# Interface edits in a minibinder against a DUF3223 domain-containing protein

The target is a DUF3223 domain-containing protein from Pseudomonadota.

Target sequence: MARGKPVVLDSISFDNQSQAHAFFQEILQRYVPGEIVSPEDSIHLTGLFKRHPSYPEKVGPGVNYFEVKPAEFGSQCFCAVLMDGSKEGFSYKKCVTQRLD

Starting binder sequence: SPIDYEAEFKKAIKKMSTKELEELGIDLARNEPVKLLPQPEGMTDKEYKEFLVDLKLAGDDYIEMVKDELKRRAKKKKKGGKKKDN

Backbone model:
């Protein structure tokens, strides 16, 4: 089952998707909307973002840094701030689960 | 036939009150246990546990379904306010 598959990033690996989910949920909870994600946390987000199903379209000219922005139901999500200043919000959950056959 | 979790979720949310649906959206967004979603008829306990894991891991897909249903109800309320029964 895809959910029991390891999640392997350049910076860190997880035995399954539930562990990866919990790890990135904890990172997200360190911030409030408008804050820039720390360099240490951003190392892990760089690898995670590459897993996003729309990564080729979302990465554009390359990621400069990550921040946090408001999301639905009073929540928040990560946002990639690109080298040209454009911003691409993304779901860490979609990055963890990515579409599989 | 394999269980289609998205189809089961769509069926379940149509039965919920709008208040319950808004609370479900908050639970999904907070990655909290979804106690507002009862076990669908015909789903085994094992399948239901796997369904709840899918709601957590793929939560943004399910949040979108909640948003779509709330939007549908808001449109119906606006049109229904002009008509008595519909």
């Amino acid at each position: 089952m895809a959910r029991g598959k390891p999640v392997v990033l350049d910076s860190i690996s997880f035995d399954n998707q539930s562990q990866a989910h919990a790890f990135f949920q904890e990172i997200l909870q360190r911030y409030v909307p408008g804050e820039i994600v720390s360099p240490e946390d951003s190392i892990h987000l760089t690898g995670l973002f590459k897993r996003h199903p729309s990564y080729p379209e979302k990465v554009g000219p390359g990621v400069n840094y990550f921040e946090v922005k408001p999301a639905e139901f009073g929540s928040q999500c990560f946002c990639a701030v690109l080298m040209d200043g454009s911003k691409e919000g993304f779901s860490y959950k979609k990055c963890v689960t990515q579409r599989l056959d | 036939s394999p269980i289609d979790y998205e189809a089961e979720f769509k069926k379940a949310i149509k039965k919920m009150s709008t208040k319950e649906l808004e609370e479900l959206g908050i639970d999904l967004a907070r990655n909290e246990p979804v106690k507002l979603l009862p076990q669908p008829e015909g789903m085994t306990d094992k399948e239901y546990k796997e369904f709840l894991v899918d709601l957590k891991l793929a939560g943004d897909d399910y949040i979108e379904m909640v948003k779509d249903e709330l939007k549908r109800r808001a449109k119906k309320k606006k049109k229904g306010g002009k008509k008595k029964d519909n």

Every structure and binding outcome described here is a prediction drawn from a modeled interface, and none is measured.

## The Arg3 patch and the helix 2 edge

The first variant combines Glu50Asp and Val53Glu in binder helix 3. Its predicted binding strength is higher than that of the starting sequence. Glu50 has no stable target contact, whereas Asp50 forms a salt bridge and a backbone hydrogen bond with target Arg3. Val53 only grazes that arginine, while Glu53 lies against it and hydrogen-bonds to target Ser18. Binder Asp60 also gains contact with target Lys94. Well-placed carboxylates plausibly suit the positively charged arginine, although neither edit can be credited alone. This variant becomes the parent sequence.

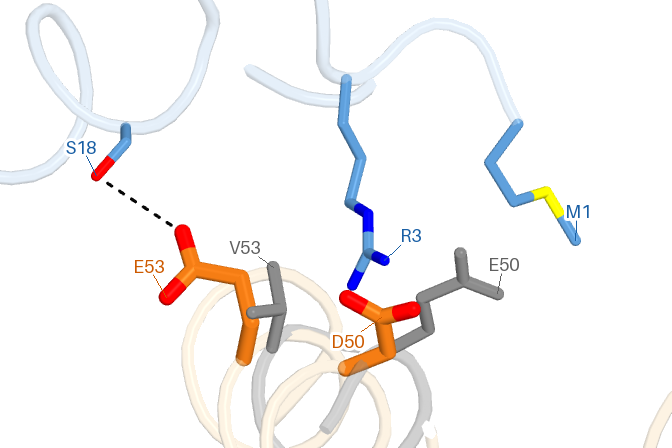
Glu50Asp and Val53Glu near target Met1, Arg3 and Ser18, with old side chains in gray, new ones in orange and target residues in blue. Only one of the repeated predictions is pictured each time, with dashes for its possible hydrogen bonds; a bond that most other predictions lack is treated as absent in the text.

With the parent sequence as the baseline, Leu28Trp in helix 2 sharply lowers predicted affinity. Leu28 makes a backbone hydrogen bond with target Lys93, but the tryptophan variant cannot be placed reliably on the target. The indole may be too bulky for this site, though there are no dependable contacts to confirm it. Leu28 is retained.

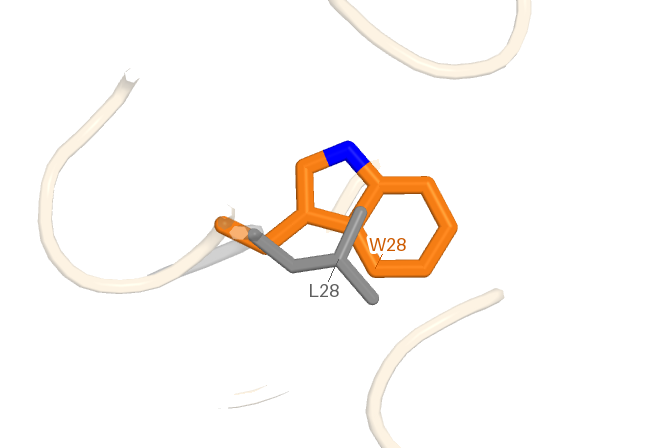
Leu28Trp, with no target residue near enough to be drawn.

Once Leu57Gln is made in helix 3, the modeled interaction is severely undermined. Leu57 nestles against target Arg3, Gln17 and His21, whereas the glutamine variant yields no trustworthy bound arrangement. These polar target residues also present methylene groups and a ring face, which probably favor a nonpolar partner. The edit is dropped.

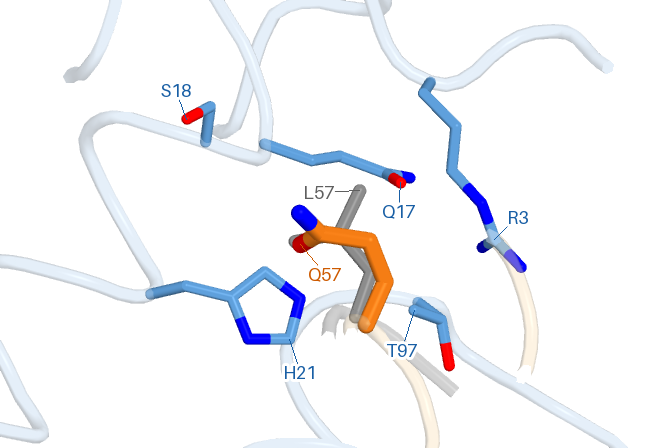
Leu57Gln among target Arg3, Gln17, Ser18, His21 and Thr97.

For Arg30His in helix 2, the prediction is improved binding. Arg30 only brushes target Gln25, Phe73 and Gly74. His30 hydrogen-bonds to the backbone of target Phe73 and rests against target Ser75, suggesting that the compact ring positions a polar group better than the long, flexible arginine does. The edit joins the parent sequence.

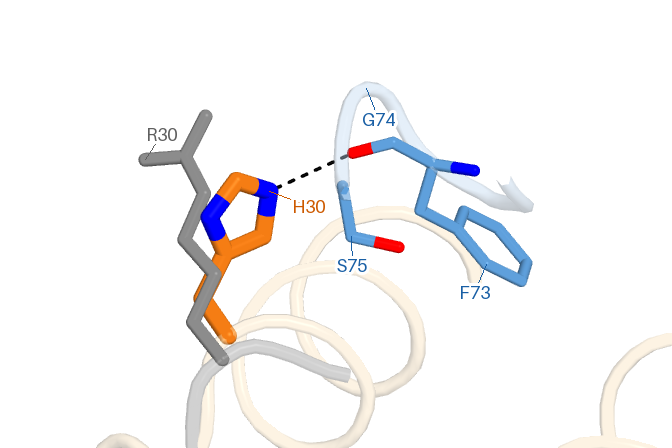
Arg30His beside target Phe73, Gly74 and Ser75.

## The charged face of helix 3

The Asp54Glu variant is expected to bind the target worse than the parent sequence. Asp54 forms salt bridges with target Arg3 and Arg99, while Glu54 keeps only the one to Arg3. Binder Asp50 and Glu53 also lose their hold on Arg3, although Glu53 gains a hydrogen bond to target Ser18. Since the charge is unchanged, the extra methylene probably disturbs the geometry of this acidic cluster. Asp54 stays.

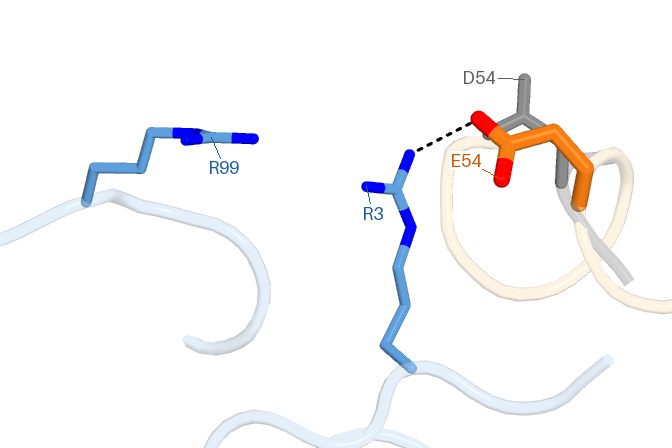
Asp54Glu with target Arg3 and Arg99.

Applied together, Lys56Glu and Asp61Asn are predicted to be detrimental to binding. Lys56 hydrogen-bonds to target Ser18 and leans on target His21. Glu56 stays against His21 and trades the Ser18 bond for a backbone hydrogen bond with the histidine. Asp61 forms salt bridges with target Lys94 and Arg99 despite lying near the like-charged target Asp101, whereas Asn61 merely skims Arg99 and Asp101.

Elsewhere, binder Glu53 gains a salt bridge to target Arg3, and binder Val66 meets target Phe73. The lost ion pairs may outweigh these gains, but the effects of the two edits cannot be separated. Neither is kept.

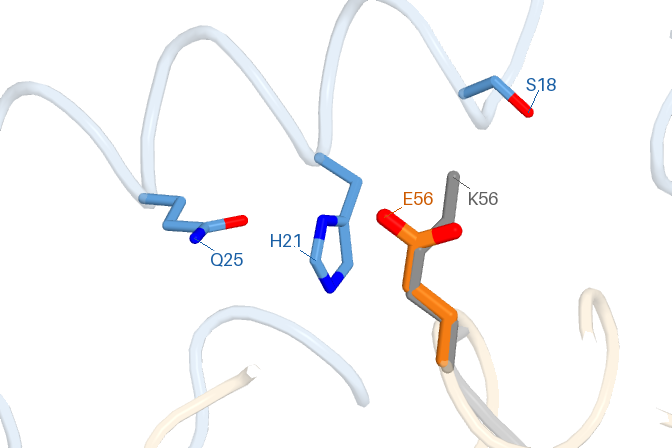
Lys56Glu near target Ser18, His21 and Gln25.

## The helix 2 face and the His21 patch

Predicted binding strength for the Gly25Lys variant is far lower than for the parent sequence. Binder Gly25, in helix 2, scarcely reaches target Phe73, while Lys25 presses against the ring. Meanwhile, binder Asp50 and Glu53 lose their contacts with target Arg3, and Glu53 bonds to target Ser18. A long side chain here may act as a wedge, adding local contact while shifting the binder elsewhere. The glycine is retained.

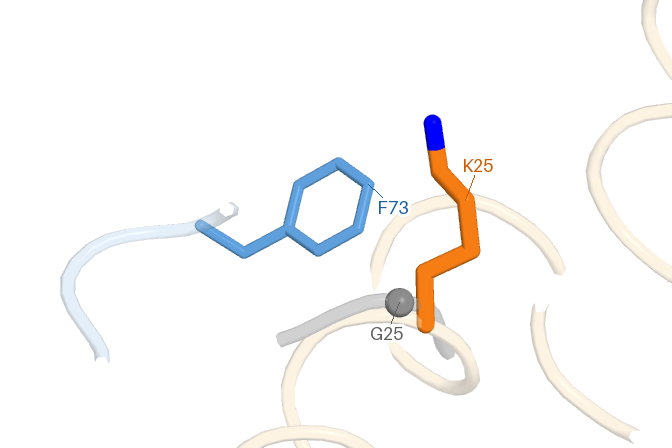
Gly25Lys next to target Phe73.

Relative to the parent sequence, His30Glu lowers computed affinity. The histidine's hydrogen bond to the target Phe73 backbone and its contact with target Ser75 give way to a glancing approach to target Gln25. Binder Ala29 also leaves Phe73, and binder Glu53 replaces Lys56 as the partner of target Ser18. Neither glutamate nor arginine reproduces the histidine contacts, so shape and hydrogen-bond geometry seem to matter more than charge. His30 remains.

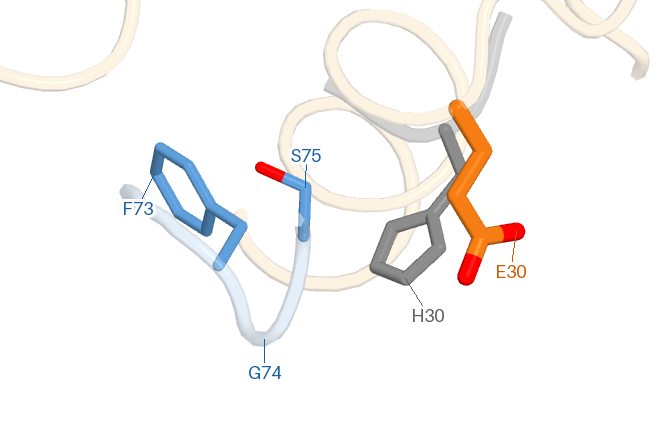
His30Glu with target Phe73, Gly74 and Ser75.

Once Leu57Glu is introduced, the predicted interaction is greatly weakened. Glu57 contacts target Arg3, forms a salt bridge with it and hydrogen-bonds to target Ser18, but gives up the leucine's packing with target Gln17 and His21. Binder Asp50 and Glu53 lose their own Arg3 contacts. The new carboxylate may compete for an arginine that is already engaged, while sacrificing nonpolar surface. The edit is discarded.

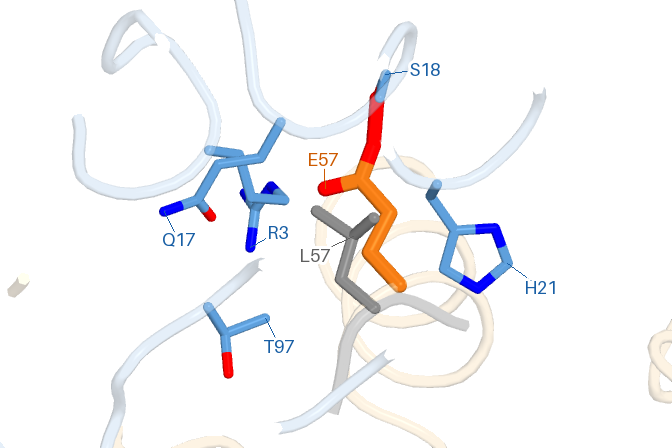
Leu57Glu among target Arg3, Gln17, Ser18, His21 and Thr97.

For Leu28Ala, the computed result is poorer binding. In this comparison, both leucine and alanine make only marginal contact with target Lys93. Binder His30 loses its bond to the target Phe73 backbone and binder Asp61 its salt bridge to target Lys94, while binder Glu53 gains a bond to target Ser18. With both a larger and a smaller residue faring worse, leucine may be the size that keeps helix 2 seated. It stays in place.

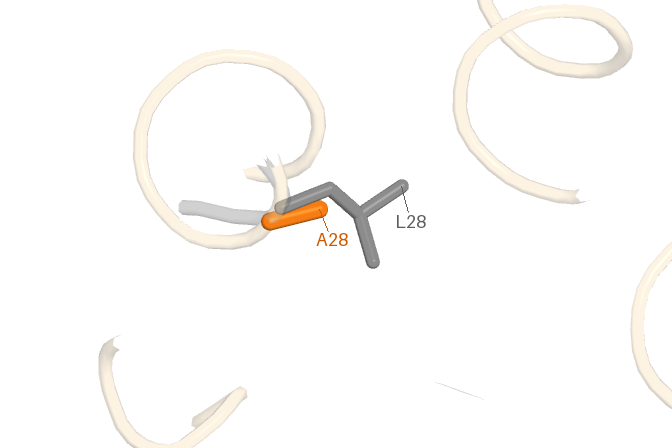
Leu28Ala, with no target residue within drawing distance.

## Contacts around Arg99 and His21

The Glu6Lys variant, in helix 1, is expected to bind about as well as the parent sequence. Glu6 forms a salt bridge with target Arg99, whereas Lys6 has no persistent target partner. Binder Asp61 loses its salt bridge to target Lys94, and binder Glu53 gains a hydrogen bond to target Ser18. The lost ion pairs appear dispensable, or else their loss is offset. The edit is not carried forward.

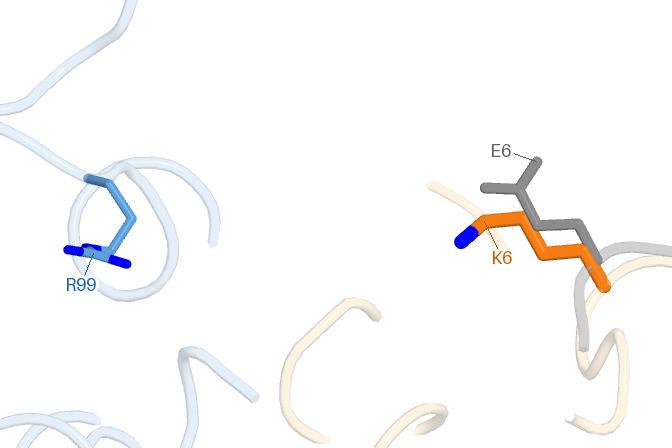
Glu6Lys with target Arg99.

Applied again, now to the parent sequence carrying His30, Leu57Gln is predicted to be highly detrimental. Gln57 touches target His21 and makes a backbone hydrogen bond with it, but lacks the leucine's packing with target Arg3 and Gln17. Binder Asp50 loses its backbone bond to Arg3, Glu53 its packing there, and Lys56 its bond to target Ser18. Both polar replacements tested at position 57 thus point to a need for a hydrophobic side chain. Leu57 is kept.

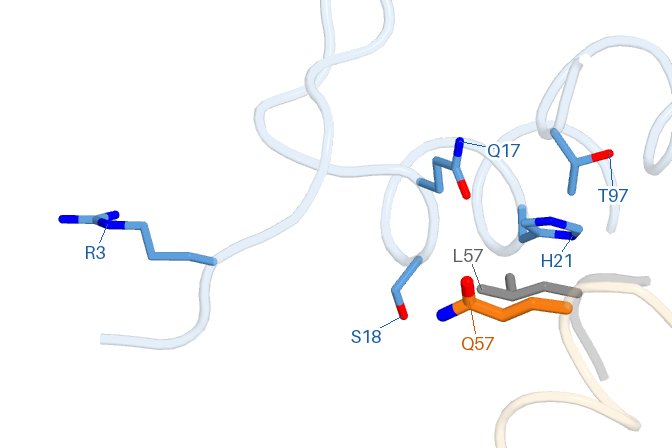
Leu57Gln with target Arg3, Gln17, Ser18, His21 and Thr97.

## The Phe73 and Lys93 surfaces

With Glu22Arg in helix 2 and Lys67Glu in helix 3, predicted binding strength is about level with the parent sequence. Binder position 22 only grazes target Phe73 in either form. Lys67 forms a salt bridge with target Glu72, and Glu67 turns this into a like-charge pairing while still lying against Glu72 and Phe73. Binder Ile63 also gains contact with Glu72. Packing may count for more than charge here, although the edits could compensate for each other. Neither is adopted.

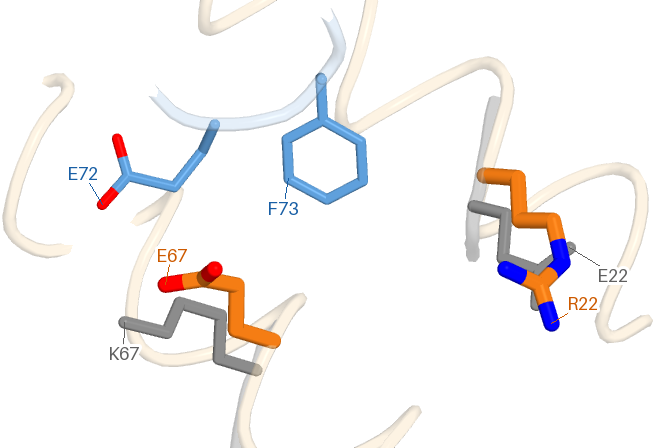
Lys67Glu and Glu22Arg near target Glu72 and Phe73.

Against the same baseline, Ile63Val in helix 3 raises predicted affinity. Ile63 contacts target Phe73, while Val63 meets both Phe73 and target Glu72. Binder Val66 also reaches Phe73, and binder Asp60 gains a salt bridge to target Lys93, although binder Lys56 loses its bond to target Ser18. Removing one carbon while keeping a branched, nonpolar side chain may let the helix settle closer. The edit enters the parent sequence.

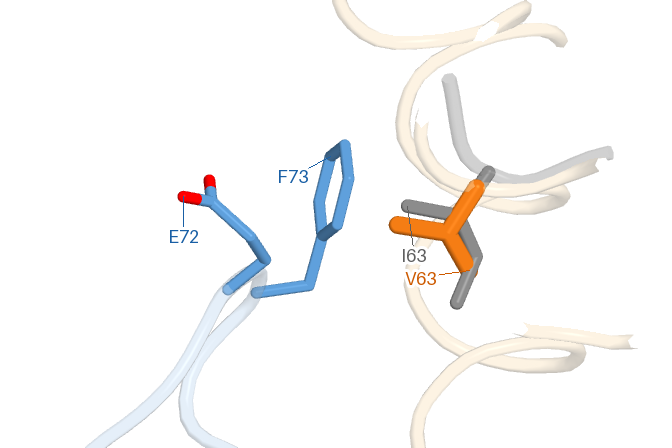
Ile63Val beside target Glu72 and Phe73.

Once Asp60Asn is made in helix 3, the modeled interaction is strongly undermined. Asp60 sits against target Ser91 and Lys93, hydrogen-bonding to the serine and forming a salt bridge with the lysine. Asn60 retains only the packing with Ser91, and a new bond from binder Glu53 to target Ser18 does not compensate. Because the two side chains are nearly the same size, the carboxylate is probably what this site requires. Asp60 stays.

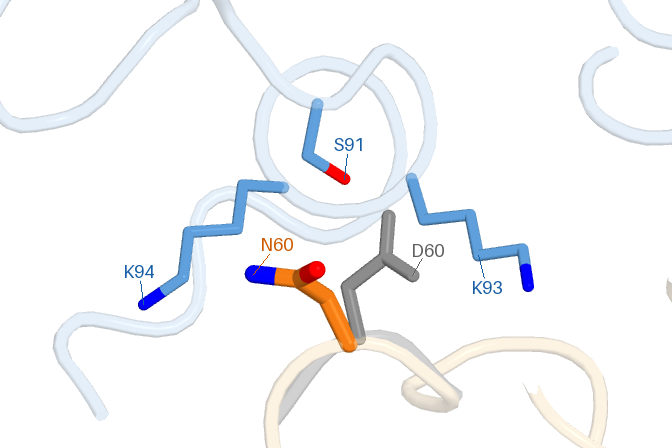
Asp60Asn with target Ser91, Lys93 and Lys94.

For Glu22Pro with Gly25Val, both in helix 2, the prediction is much poorer binding. Pro22 loses the glutamate's faint contact with target Phe73, while Val25 lies against the ring that glycine hardly reaches. Binder Asp50 loses its salt bridge to target Arg3, Glu53 trades Arg3 for target Ser18, and Asp60 loses packing with target Ser91. The changes resemble those with Gly25Lys and suggest crowding, but proline can also distort a helix, so the cause is not isolated. Both edits are dropped.

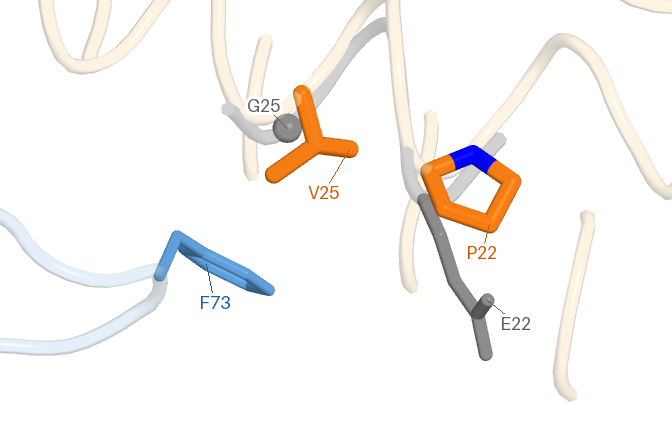
Gly25Val and Glu22Pro near target Phe73.

## The interface as a whole

The best design carries Arg30His, Glu50Asp, Val53Glu and Ile63Val. It is predicted to bind far better than the starting sequence, and its interface is modeled with confidence.

Final binder sequence: SPIDYEAEFKKAIKKMSTKELEELGIDLAHNEPVKLLPQPEGMTDKEYKDFLEDLKLAGDDYVEMVKDELKRRAKKKKKGGKKKDN

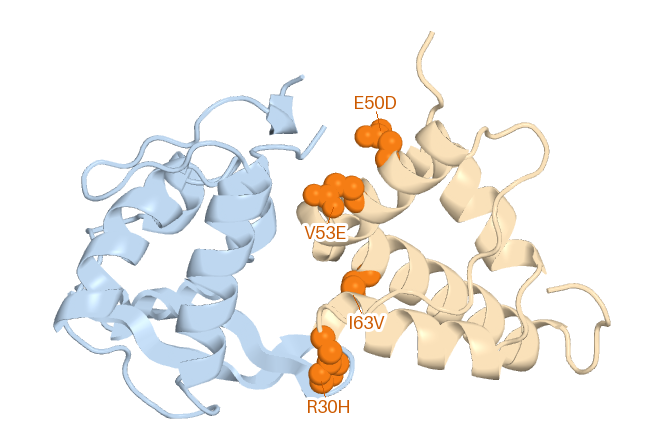
The whole final complex, with the target in pale blue, the binder in pale orange and side chains that differ from the start as orange spheres.

The predictions favor a hydrophobic binder Leu57 against target Arg3, Gln17 and His21, flanked by acids of suitable length. Binder Asp50 and Glu53 engage target Arg3, binder Asp54 pairs with target Arg99, and binder Asp60 meets target Ser91 and Lys93. Around target Phe73, they favor a compact binder Val63 and a binder His30 that bonds to the target backbone. Binder Ile26, Ala29, Val66 and Leu70 complete that nonpolar surround, and binder Asn31 hydrogen-bonds to target Tyr92 and Lys93, although none of these five is tested by an edit.

Charge reversals at binder position 6, or at 22 and 67 together, appear tolerated. The predictions disfavor polar residues at 57, a neutral amide at 60, a longer acid at 54, glutamate at 30, large size changes at 28 and added bulk at 25, where new contact with target Phe73 comes with losses at target Arg3.